# Nanobody design against DNA protection during starvation protein

Target, DNA protection during starvation protein: METSDMTNTQTTPATAANPDVAAATAQFLTPVVLGLQALAVNGKQAHWNVRGANFIAIHELLDSVVANAQAGADQAAERIVALGLPIDARVGTVAQKTSSAVPAGFTQWDALIRNVISDMDTVIADTQAAIEGLDEFDLTSQDIAIGIKESLEKDRWFLFAHLAE

Starting nanobody, numbered sequentially along the chain: QVQLVETGGGLVQPGGSLRLSCTASGFTITTKVMTWYRQAPGKQRELVAVITSRRGTTNYTDSVRGRFTISRDNTKNMVYLQMNSLKPEDTAVYYCNVLGGDSWGQGTQVTVSS

The predicted pose of the binder on its target:
């Protein structure tokens, strides 16, 4: 036992989490936060510029994709912050660290769905890596990532169903 | 006893490459989440890379993502850090450890300067 004693300078720690575990958790979740923020921005771009025969269904579905991406990003980002670490998801950071298949102009519904699915698949891959990595040291964060993946795959199914024969 | 020996550091020019090695003894690396840390002068040790024990899933701090690769050789009980496109900001003493471990090796110095 170390010699006592603490003066009255003891304080409540900022988090109960081990700092090394928190840092490793942030490494796995940060790409997920950035990918979801990019998906929300680019999904809204797609929502505005979709054209063609299935317009209203796809227009409205894309807005749900955006809302779900925003909710997932908030969950993952707030987990990082609850563990005592900052998140940098400013627009410049997101632009620098992500890419998108969604084009700038009017786009036919079928091509646009493929572009959004491509963006979603990148986020799904990062989310899967987080699920696998967090299994050994932060199950609470793993649970968040599992929920995000489930939400993305449901939206992916709804989008892809327009392409299915 | 847990022991970790880091090797492979040195002086390199910006843009150069180095491969660090970590020899672990006293435990089997396939049972632990393995990490690389670095500590620059006057700064706290920071987590650089992680590799998980069962699936070998990797991740990295943002400043090295795409440039550094953590890997392992389970038959030799060794962990590696391949460092490409080195920058002056990468100058530090590099340490390997188990995630959350409190037993540190001597580290290996990496110096990136023109």
């Amino acid at each position: 036992m170390e010699t006592s004693d603490m003066t009255n300078t003891q304080t409540t720690p900022a988090t109960a989490a081990n700092p090394d575990v928190a840092a490793a958790t942030a490494q796995f979740l940060t790409p997920v936060v950035l990918g979801l923020q990019a998906l929300a921005v680019n999904g809204k771009q797609a929502h505005w510029n979709v054209r063609g025969a299935n317009f209203i269904a796809i227009h409205e579905l894309l807005d749900s994709v955006v809302a779900n991406a925003q909710a997932g990003a908030d969950q993952a980002a707030e987990r990082i912050v609850a563990l005592g670490l900052p998140i940098d998801a400013r627009v410049g950071t997101v632009a620098q660290k992500t890419s998108s298949a969604v084009p700038a102009g009017f786009t036919q519904w079928d091509a646009l769905i493929r572009n959004v699915i491509s963006d979603m698949d990148t986020v799904i891959a990062d989310t899967q890596a987080a699920i696998e990595g967090l299994d050994e040291f932060d199950l609470t964060s793993q649970d968040i990532a599992i929920g995000i993946k489930e939400s993305l795959e449901k939206d992916r199914w709804f989008l892809f169903a327009h392409l299915a024969e | 006893q847990v022991q970790l020996v880091e090797t492979g550091g040195g002086l390199v020019q910006p843009g150069g490459s180095l491969r660090l090695s970590c020899t672990a003894s006293g435990f089997t690396i396939t049972t632990k989440v393995m990490t690389w840390y670095r500590q620059a002068p006057g700064k706290q040790r920071e987590l650089v890379a992680v590799i998980t024990s069962r699936r070998g899933t990797t991740n990295y701090t943002d400043s090295v993502r795409g440039r550094f690769t953590i890997s392992r050789d389970n038959t030799k009980n060794m962990v590696y850090l391949q460092m490409n496109s080195l920058k002056p900001e990468d100058t530090a003493v590099y340490y390997c450890n188990v995630l959350g471990g409190d037993s540190w090796g001597q580290g290996t110095q990496v110096t990136v300067s023109s």

All structures and binding effects described here are computed predictions, not measurements.

## Round 1: N59L + L99M

N59L + L99M is predicted to bind worse than the starting design, which remains the incumbent. In the binder's CDR2, L59 gives up asparagine's hydrogen bond to the target Q27 backbone, still touches Q27 and F28, and reaches A24. In CDR3, M99 meets the same target residues as leucine.

Binder L47 loses its contacts with target A23 and A24 and its backbone hydrogen bond to Q27. This may outweigh gains elsewhere, including a salt bridge from binder D62 to target K97.

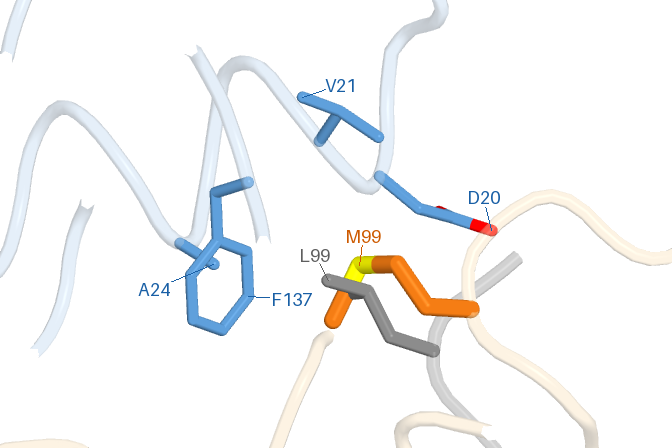
L99M beside target D20, V21, A24 and F137, with the old side chain gray, the new one orange and target residues blue. Throughout, dashed lines are the polar contacts of just the one model drawn; the text follows the consensus of the predictions, so the two can differ.

## Round 2: L99F + G100S

L99F + G100S comes out far behind in the prediction and is dropped. In the incumbent's CDR3, L99 rests against target D20, V21, A24 and F137, while G100 only grazes D20. The variant cannot be placed reliably on the target. A rigid phenyl ring may fit poorly in leucine's space, but the effects of the two replacements cannot be separated.

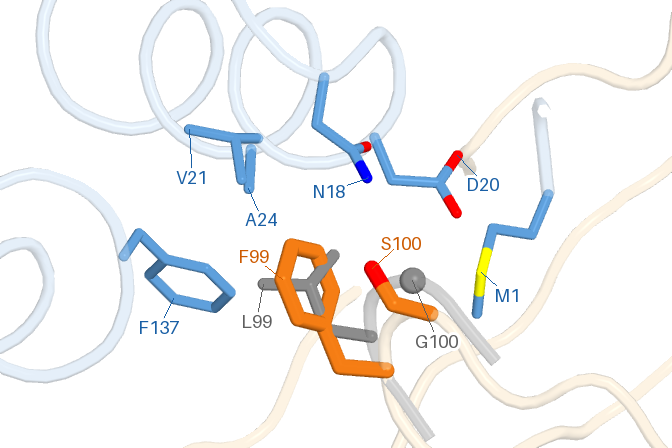
L99F + G100S with target N18, D20, V21, A24 and F137.

## Round 3: T57H + L99F

With T57H + L99F, predicted binding is much worse, so the incumbent stays. Binder T57 in CDR2 originally lies against target F28 and G133, and no dependable model shows the new contacts. Both variants containing L99F lose a defined binding mode, which casts suspicion on phenylalanine without clearing histidine.

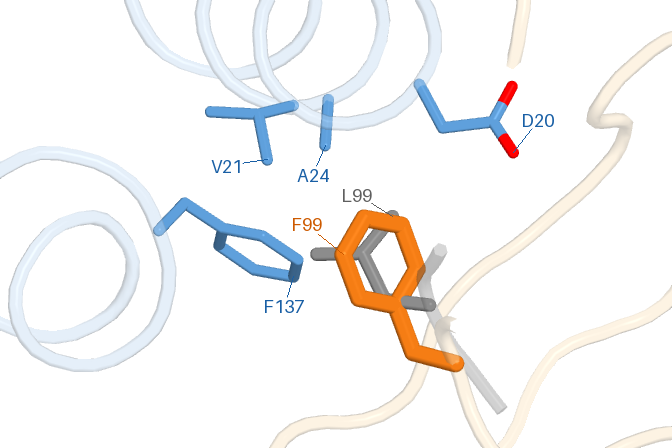
L99F among target D20, V21, A24 and F137.

## Round 4: R54K

R54K comes out ahead in the prediction and becomes the incumbent. At this CDR2 position, arginine and lysine both form a salt bridge with target D135, lean on E136 and hydrogen-bond to it through the backbone. Lysine keeps a positive charge beside this acidic stretch with a smaller end group, but the unchanged contacts do not explain the gain.

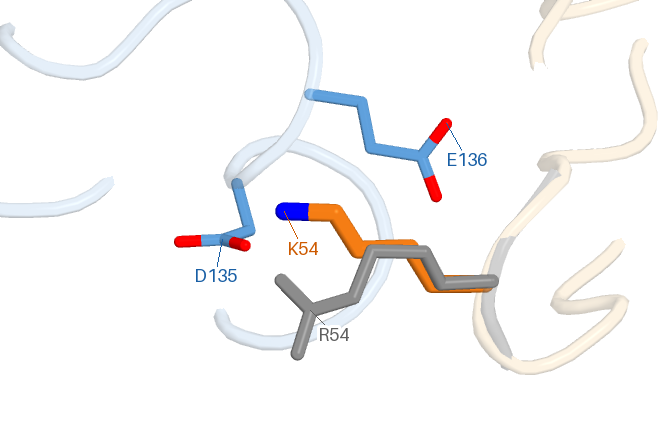
R54K next to target D135 and E136.

## Round 5: V33I + K54V

The prediction puts V33I + K54V far behind, and the pair is set aside. In the incumbent, V33 of CDR1 touches target E136, and binder K54 pairs with target D135. The variant's placement is uncertain. Valine cannot make a salt bridge, and its branching may strain the loop, so K54V is a plausible cause, though it is not tested alone.

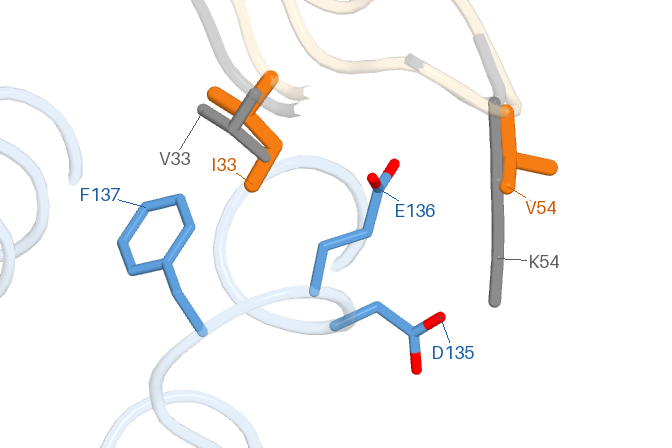
V33I + K54V with target D135, E136 and F137.

## Round 6: L99H

L99H is predicted to bind much worse, and leucine stays. Binder L99 contacts target D20, A24 and F137, whereas histidine yields no trustworthy complex. As a single replacement, this shows that position 99 is sensitive in its own right. A flat, polar ring probably suits the nonpolar surface of target A24 and F137 less well than an aliphatic chain does.

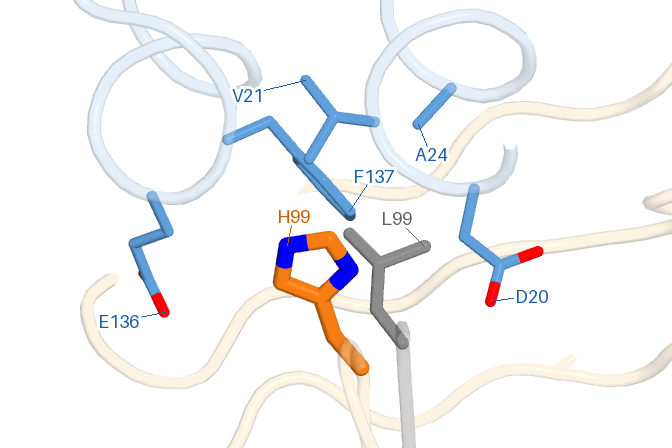
L99H among target D20, V21, A24, E136 and F137.

## Round 7: T57V + N59Q

T57V + N59Q is predicted to bind better, and both replacements join K54 in the incumbent. Binder V57 keeps threonine's contacts with target F28 and G133 and adds A129 and E132. Exchanging a hydroxyl for a methyl preserves the shape and may let the side chain settle more closely against these helices.

Binder Q59 still touches target Q27 and F28 but lacks asparagine's hydrogen bond. Binder Y60 also loses its backbone hydrogen bond to target Q27, while binder V50 gains contact with target A24. Better packing seems to outweigh the lost bonds, although neither replacement can take the credit alone.

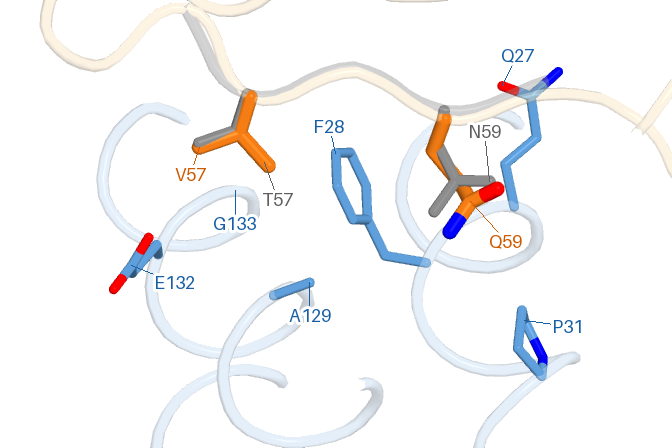
T57V + N59Q with target Q27, F28, A129, E132 and G133.

## Round 8: V50I + R55K

V50I + R55K comes out about level in the prediction and is not adopted. In CDR2, I50 touches target F28 and F137 where valine touched A24, and binder K55 lies against target E132 as arginine did. The framework loses the backbone hydrogen bond from V48 to target Q27 and the contact from R65 to target P31. Gains and losses may simply cancel.

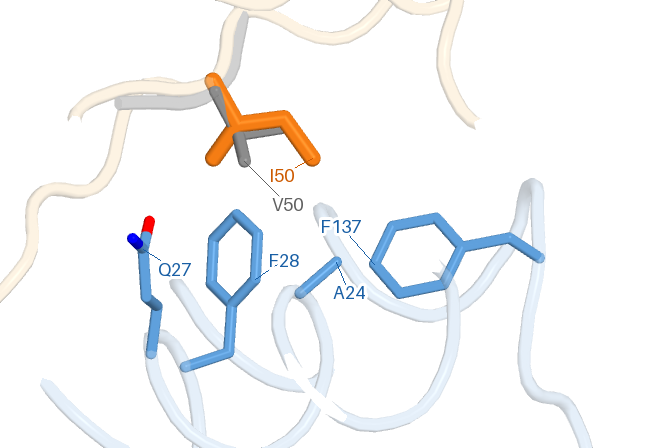
V50I near target A24, Q27, F28 and F137.

## Round 9: Q59R + L99M

Q59R + L99M falls far behind in the prediction, leaving the incumbent in place. Binder R59 keeps target Q27 and F28, and binder M99 keeps target D20, A24 and F137, so the direct contacts do not explain the drop. Elsewhere, binder V48 and D62 lose backbone hydrogen bonds to target Q27 and K97, respectively, and binder V50 parts from target A24. The longer side chains may nudge the neighboring surface out of position.

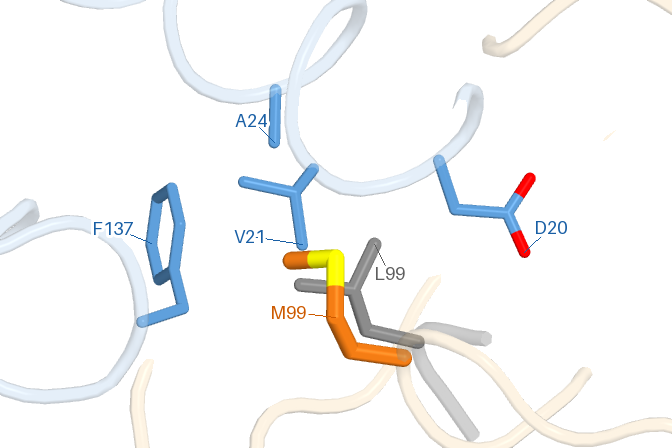
L99M with target D20, V21, A24 and F137.

## Round 10: S53V + L99W

For S53V + L99W, the prediction is much worse binding, and neither is kept. No reliable arrangement of the complex emerges. In the incumbent, S53 of CDR2 hydrogen-bonds to target E136 through both backbone and side chain. Valine removes that hydroxyl, while tryptophan puts a still larger ring at binder position 99. Either could be responsible.

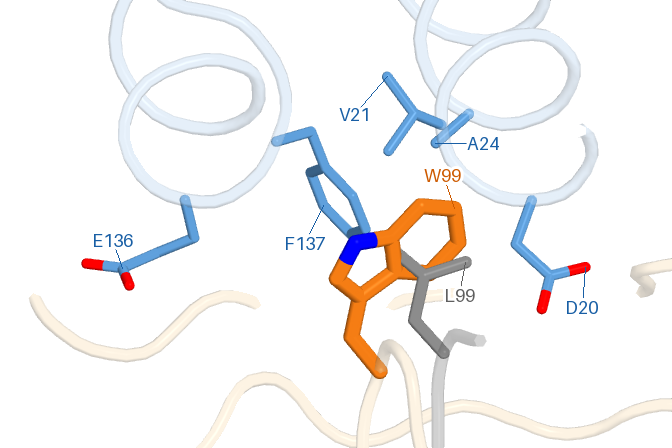
L99W among target D20, V21, A24, E136 and F137.

## Round 11: V33W + S53H

V33W + S53H is predicted to bind far worse and is discarded. Binder V33 and S53 are small residues that both meet target E136. Two rings may crowd that glutamate, but the modelled placement is too uncertain to show their contacts.

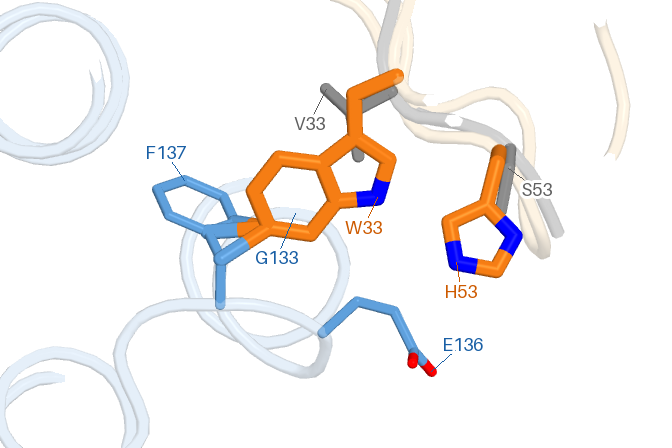
V33W + S53H beside target G133, E136 and F137.

## Round 12: V57I

V57I leaves predicted binding about the same, so valine stays. Binder I57 retains target F28, E132 and G133 but not A129, and binder R65 no longer touches target P31. The site appears to tolerate a slightly larger aliphatic side chain without benefiting from it.

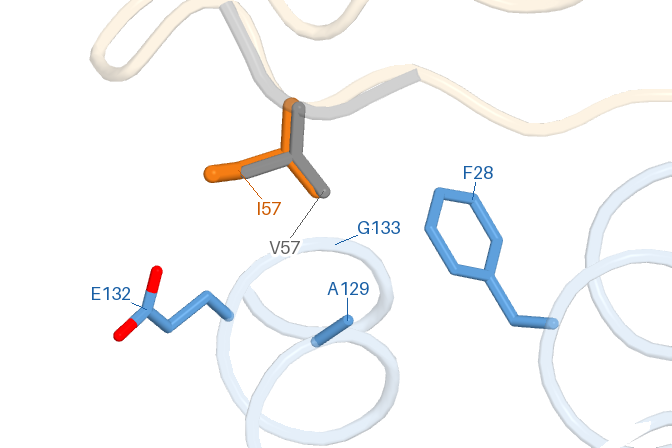
V57I with target F28, A129, E132 and G133.

## Round 13: V57Y + Q59F

V57Y + Q59F lands far behind in the prediction, and the incumbent holds. Binder Y57 gains a hydrogen bond to target E132 but loses A129 and G133, while binder F59 keeps target Q27 and loses F28. Framework L47 and V48 both lose their backbone hydrogen bonds to target Q27. Binder V33, Y37 and L99 gain contacts, which suggests that the rings tilt the nanobody away from target Q27.

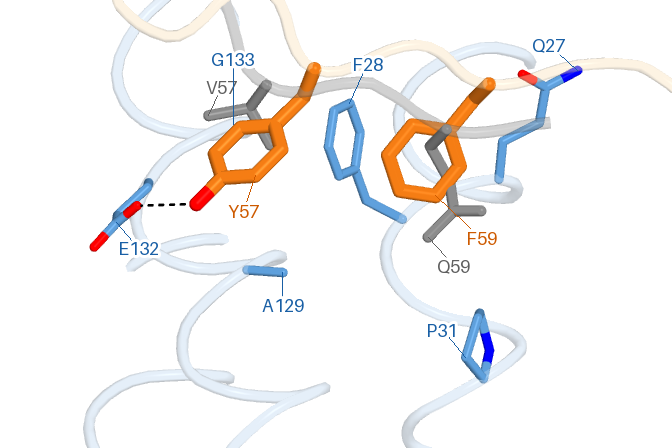
V57Y + Q59F with target Q27, F28, A129, E132 and G133.

## Round 14: S53W + V57D

With S53W + V57D, the nanobody is predicted to bind much worse, and the pair is rejected. Binder W53 maintains hydrogen bonding to target E136 and now rests against it, while binder V33 loses that contact. Binder D57 loses target A129 and brings a negative charge close to E132. Framework contacts with target P31 and K97 also disappear. Charge repulsion is a likely contributor, though tryptophan's bulk may matter too.

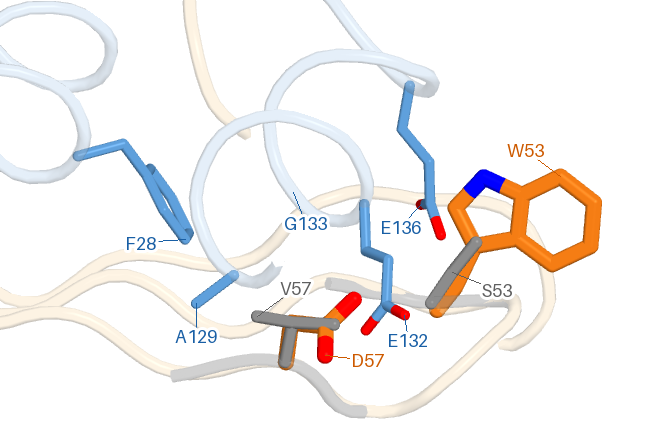
S53W + V57D near target F28, A129, E132, G133 and E136.

## Round 15: V33I + G100S

The prediction puts V33I + G100S ahead, making it the incumbent. Binder I33 keeps valine's contact with target E136 and extends to the ring of F137. Binder S100 hydrogen-bonds to target loop residue N18, where glycine only brushed D20. Either contact may supply the gain. Both replacements appeared earlier in pairs that fell far behind, which points toward their partners, K54V and L99F, as the trouble there.

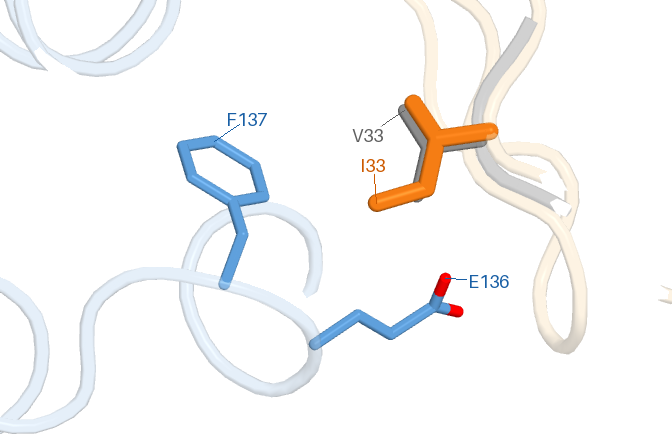
V33I beside target E136 and F137.

## The resulting design

The best design overall carries V33I + R54K + T57V + N59Q + G100S. It is predicted to bind far better than the starting nanobody, and its interface is modelled with confidence.

Final sequence: QVQLVETGGGLVQPGGSLRLSCTASGFTITTKIMTWYRQAPGKQRELVAVITSKRGVTQYTDSVRGRFTISRDNTKNMVYLQMNSLKPEDTAVYYCNVLSGDSWGQGTQVTVSS

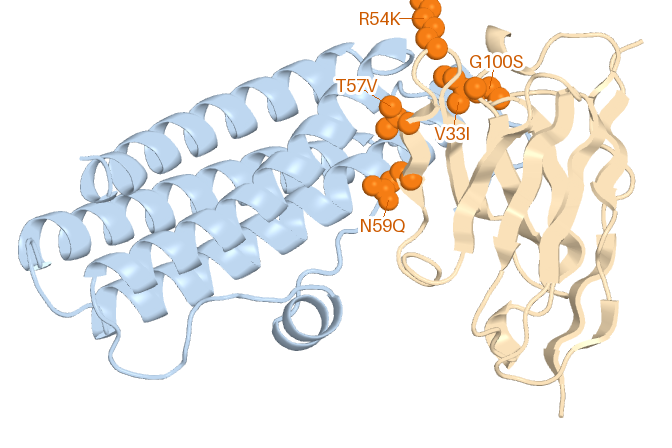
The whole final complex, with the target pale blue, the binder pale orange and side chains that differ from the start as orange spheres.

## What this target wants from a binder

The predictions favor compact aliphatic side chains against the target's helices. Binder position 99 prefers leucine against target D20, A24 and F137. Position 57 suits valine, or about equally isoleucine, against target F28 and G133. Binder Q59, I33 and S100 also belong to the favored combination, though each is supported only as part of a pair.

Along the target's acidic stretch from E132 to E136, the favored binder has a small hydrogen-bonding S53, lysine at 54 and a basic residue at 55. The framework carries part of the interface too: Y37 bonds to target D20, L47 and R65 to target Q27, and D62 to target K97.

The predictions argue against rings at binder position 99, most directly histidine. On the evidence of paired replacements, they also disfavor methionine at 99, rings at 33, 53, 57 and 59, leucine or arginine at 59, valine at 53 or 54, and a negative charge at 57 beside target E132.